Mutations in a minibinder against a Psychrobacter dioxygenase beta subunit

The target is the beta subunit of a Psychrobacter aromatic-ring-hydroxylating dioxygenase: MSNDIYVSVSAFIDYENDLLDAKQYDQWLPLWQADGVYVVPIDTSDDDYVSRLNYAYDDADMRRMRVARLMSGESVSVESNGGTIRLTSRLRVNETENNIIEARCALLINESRLGVLKQYVANIDYKLVPNGDSFVIKQKVVKLINAEDYLRTISYIL

The starting binder has 64 residues: VDILELNTAKDYKEFVEEFREEFKEEFKELEESGDEEELQEFFELYDSMRYLINLLYILVILER

The binder's two helices face a site comprising a target helix (D61 to R69), the adjacent loops and strand (I42 to D59), and the loop around E148 to R152. All structures and changes in binding are computational predictions, not measurements. Each mutant is compared with the baseline, the best design so far.

F27Q replaces a ring in the first helix that rests on target R64, M65 and A68. Predicted affinity decreases sharply. The mutant cannot be placed reliably, probably because a polar amide covers this patch poorly.

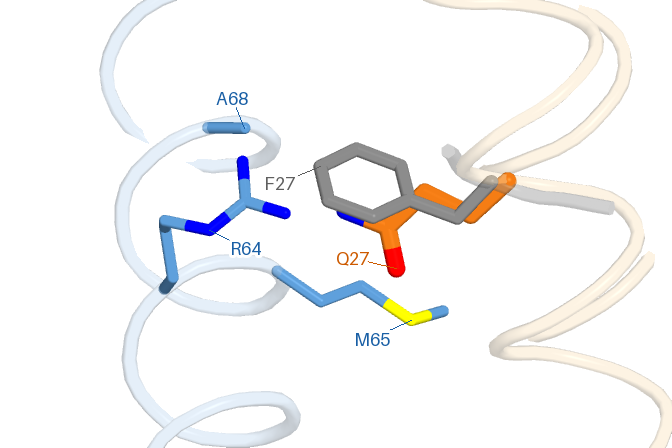
F27Q overlaid on the baseline pose, with the old side chain gray, the new one orange and target R64, M65 and A68 blue. Each close-up shows one of several predicted models, with close polar atoms joined by dashes; the text goes by what most predictions agree on, which may be fewer bonds.

E63F removes a second-helix carboxylate near the similarly charged target E148. The mutation is expected to hurt. F63 finds no stable partner and binder I58 loses E148, so any relief of repulsion apparently brings no net benefit.

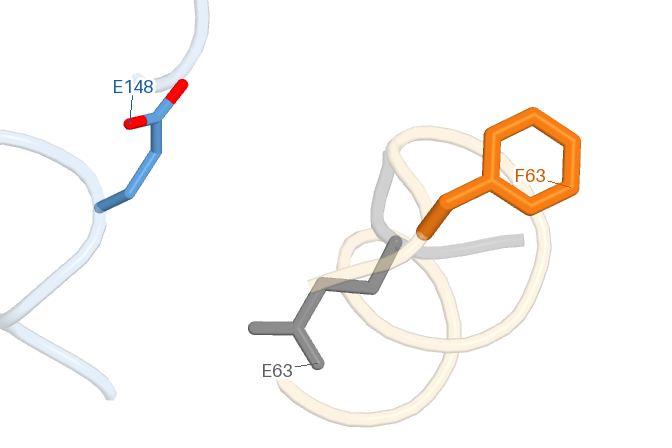
E63F beside target E148.

E31N alters the first-helix residue that forms a salt bridge with target R64. It comes out behind in the prediction. N31 makes no lasting contact, binder K28 loses its bridge to target D61, and binder F42 and F43 leave target M65. The original ion pair may steady this whole region.

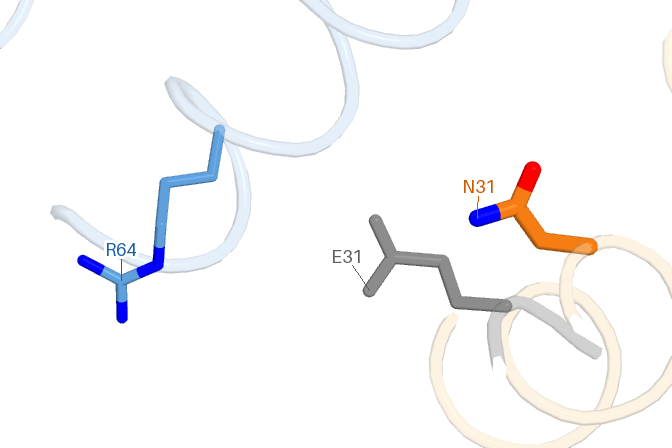
E31N beside target R64.

E31D shortens the same partner of target R64 but keeps its charge. This is computed to be unfavorable. The same contacts disappear as with asparagine, suggesting that the bridge needs glutamate's reach as well as its charge.

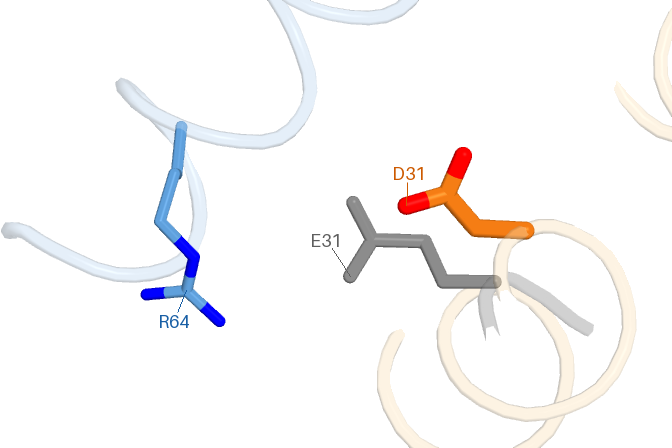
E31D beside target R64.

N54R changes a second-helix residue lying against target I42 and Y55. Predicted affinity decreases steeply. The arginine touches target L53 and Y55, while binder Y57 and I58 lose target I42. A long, charged side chain probably fits badly among these largely nonpolar groups.

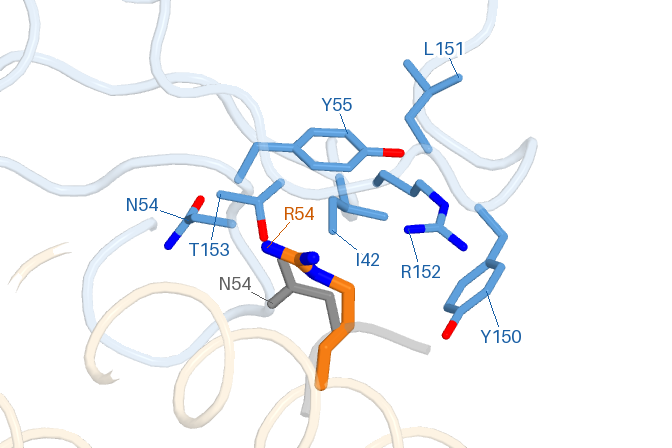
N54R with target I42, N54, Y55 and Y150 to T153.

Y46F and I58V come together in the second helix, where Y46 contacts target M62 and M65, and I58 contacts I42, E148 and L151. The pair comes out behind in the prediction. F46 retains both methionines, whereas V58 has no consistent contact. Valine may be too short, though the two effects are not separated.

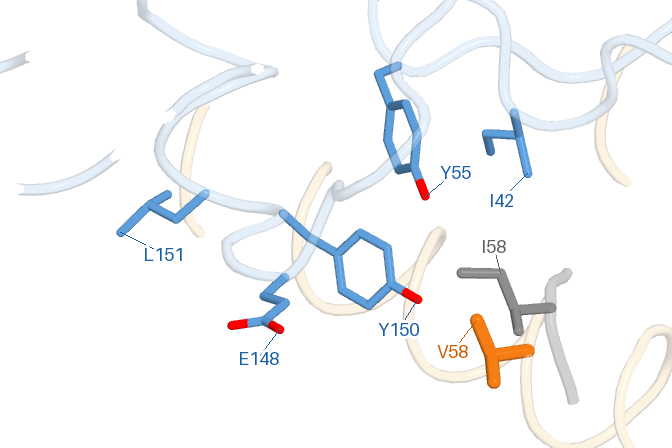
I58V with target I42, Y55, E148, Y150 and L151.

Y57L replaces a second-helix ring set against target I42 and L53. It is expected to hurt. Leucine reaches both residues, but binder V16 loses target L53 and binder N54 loses I42. Other contacts form, so the cause is unclear, although the ring may support its neighbors better.

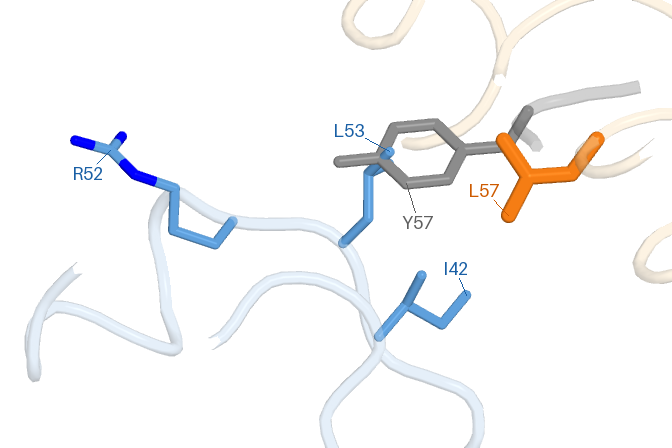
Y57L with target I42, R52 and L53.

N54L puts leucine in place of the asparagine touching target I42 and Y55. Predicted affinity is essentially unchanged, and the baseline stays. Leucine contacts target Y55 and Y150, while binder I58 loses I42 and E148. A neutral residue near asparagine's size appears tolerable here.

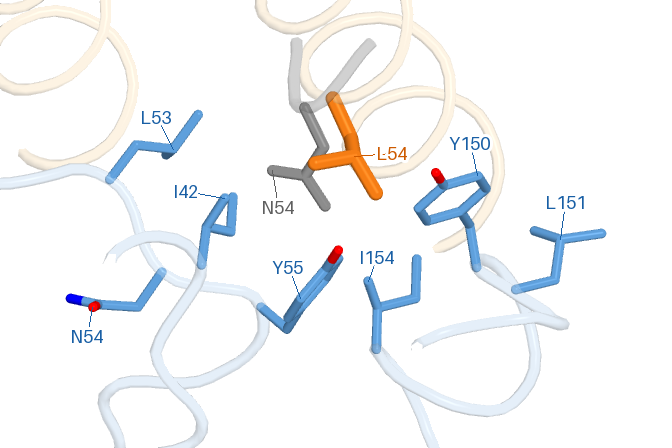
N54L with target I42, L53, N54, Y55, Y150, L151 and I154.

F43R replaces the second-helix ring that covers target M65, A68 and R69. This is computed to be strongly unfavorable. No dependable binding arrangement emerges, plausibly because nonpolar packing is lost and a positive charge approaches R69.

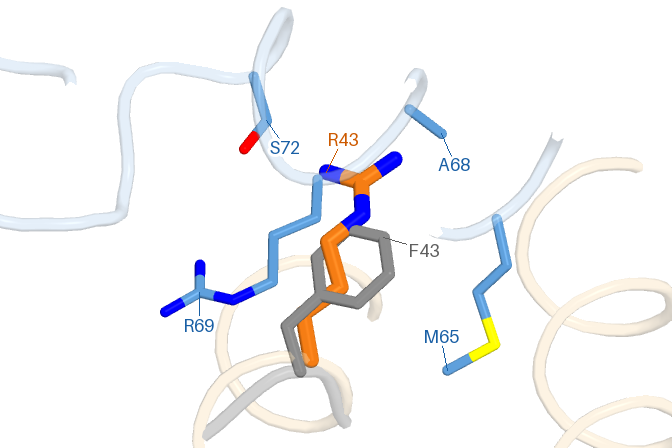
F43R overlaid on the baseline pose, with target M65, A68, R69 and S72.

F27L substitutes an aliphatic side chain for the ring on target R64, M65 and A68. The mutant comes out far behind in the prediction. Its placement is uncertain, as with glutamine, suggesting that hydrophobicity alone cannot replace a broad aromatic face.

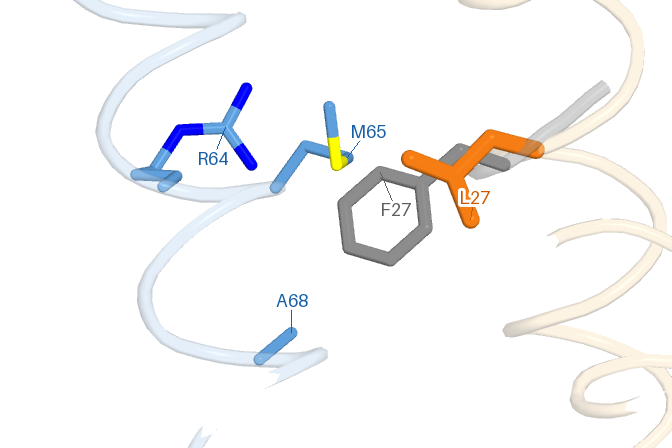
F27L with target R64, M65 and A68.

F27Y and R50Q add a hydroxyl to that ring and replace a second-helix arginine that hydrogen-bonds to the backbone of target N54. Predicted affinity decreases. Y27 contacts target M65 and A68, Q50 has no persistent partner, and binder K28 loses target D61. This mutant alone cannot assign the cost to either mutation.

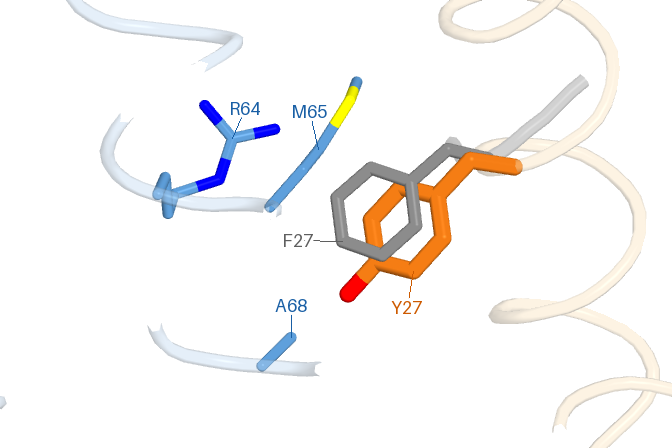
F27Y from the double mutant, with target R64, M65 and A68.

F27Y alone modifies the ring on target R64, M65 and A68, with binder R50 retained. Predicted affinity increases, and this becomes the baseline. Y27 touches only M65, but binder R20, F23 and K24 gain contacts with target Y57, M62 and M65, respectively. Tyrosine may seat the first helix better while preserving the ring. The comparison also implicates R50Q in the preceding loss.

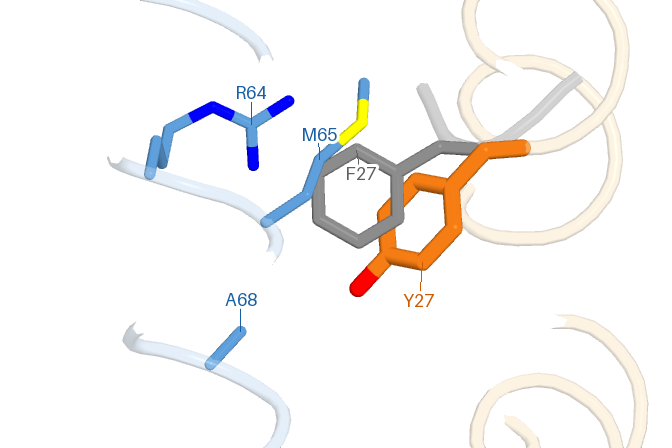
F27Y as a single mutation, with target R64, M65 and A68.

E21Q, on the F27Y baseline, neutralizes a first-helix carboxylate close to target D59. It is expected to hurt considerably, despite removing a like-charge pair. Q21 has no regular contact, and the salt bridges from binder K28 and E31 to target D61 and R64 vanish. E21 may help position nearby side chains, but its own contacts do not explain the result.

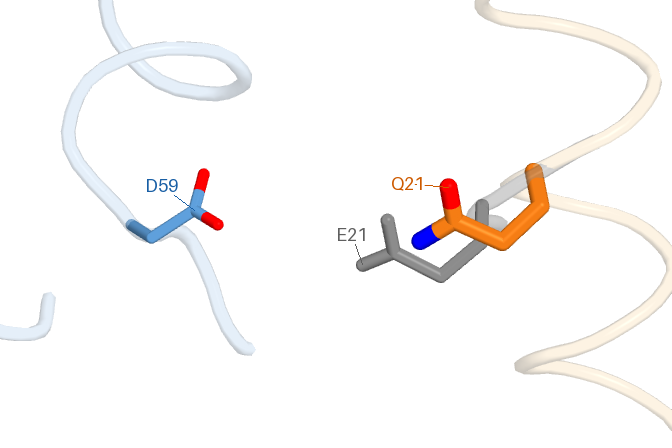
E21Q beside target D59.

K24M is combined with Y46F. In the first helix, K24 pairs with target D59 and lies against M62 and M65, while Y46 only grazes M62. Predicted affinity decreases substantially. M24 contacts target D61, M62 and M65, and F46 contacts M65. The lost salt bridge is a plausible cause, but neither mutation is tested alone.

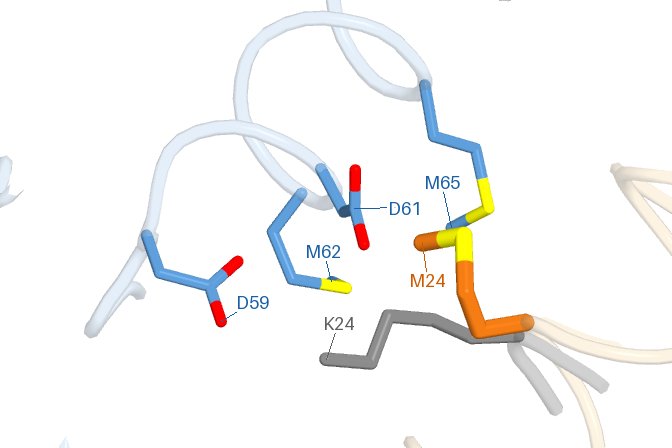
K24M with target D59, D61, M62 and M65.

L62F and E63I alter the end of the second helix, where L62 touches target D43 and E148, and E63 hydrogen-bonds to Y150 in this baseline. Together they are computed to be highly unfavorable. Neither new residue maintains a contact, and binder D47 loses its hydrogen bond to target T153. The helix end seems to disengage, with either mutation possibly responsible.

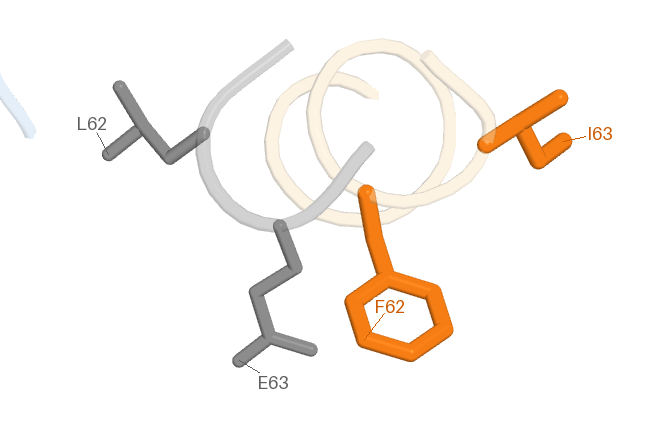
L62F and E63I, with the old binder overlaid on the new pose and no target residue near enough to draw.

F43W enlarges the ring that now lies on target M65, R66 and R69. It comes out ahead in the prediction and joins F27Y in the baseline. Tryptophan keeps all three partners as the binder shifts. Binder V16 and F19 gain target R52 and L53, while binder R50 loses its bond to target N54. The wider indole probably covers the methionine and arginine side chains more fully.

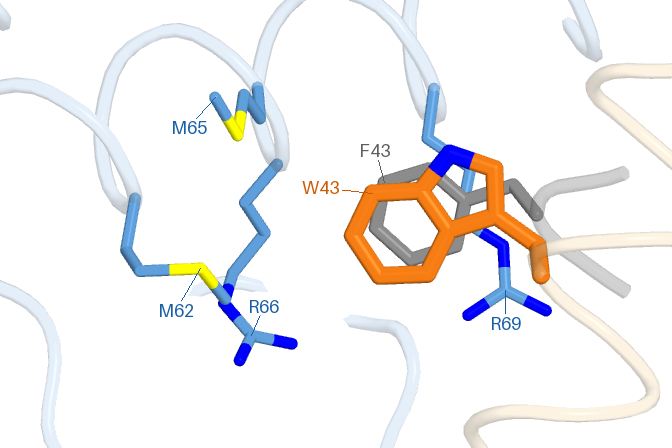
F43W with target M62, M65, R66 and R69.

R20K and Y51E change one residue in each helix. R20 hydrogen-bonds to the backbone of target V50 and R52 and touches target Y57, while Y51 rests on Y150 and L151. The pair is expected to help and is retained. The binder shifts again, with K20 bonding to the backbone of target Y57. E51 forms a salt bridge with target R152 and hydrogen bonds with Y150 and T153, and binder K13 gains target Y49, V50 and R52. The acid appears well matched to this polar loop, although the gain cannot be assigned to one mutation.

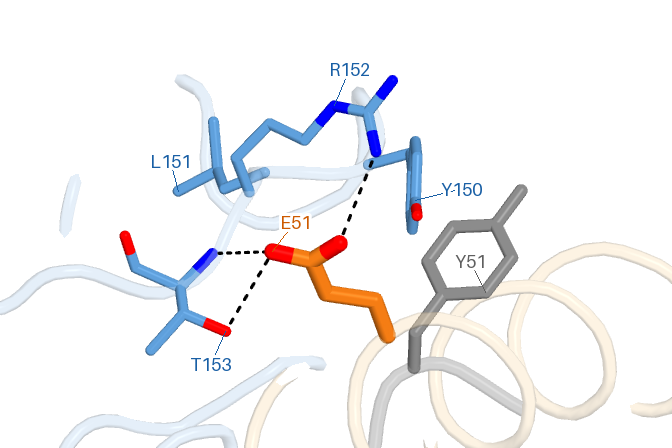
Y51E with target Y150, L151, R152 and T153.

The best design carries R20K, F27Y, F43W and Y51E, has a confidently modelled interface, and comes out far ahead of the start in the prediction: VDILELNTAKDYKEFVEEFKEEFKEEYKELEESGDEEELQEFWELYDSMRELINLLYILVILER

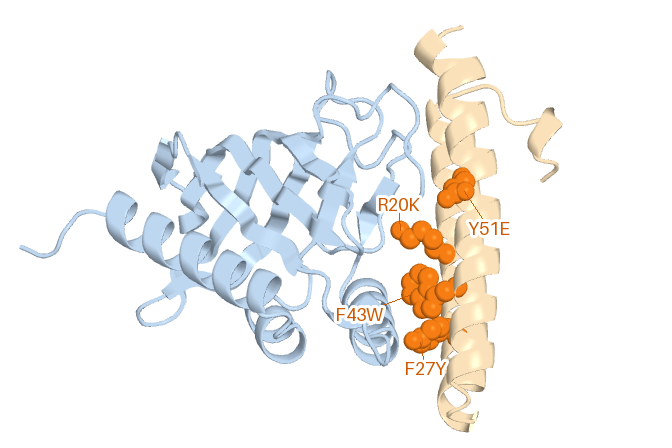
The final complex, with the target pale blue, the binder pale orange and the mutated side chains as orange spheres.

The predictions favor aromatic side chains around target M65, specifically tyrosine at binder position 27 and tryptophan at 43. Charged residues surround this core, with binder K24, K28, E31 and D47 pairing with target D59, D61, R64 and R69, respectively. Along the second helix, the predictions favor keeping R50 for the target backbone, and Y57, I58 and L62 for the surface running from target L53 and I42 to E148, although I58 and L62 change only in double mutants. Binder position 54 accepts asparagine or leucine. K20 and E51 are favored as a pair, supplying backbone hydrogen bonds and a bridge to target R152.

The changes to avoid, by these predictions, are glutamine or leucine at binder position 27, arginine at 43 or 54, shorter side chains at 31, and hydrophobic replacement of E63. Even apparent repulsion deserves caution, since neutralizing binder E21 beside target D59 carries a large predicted cost.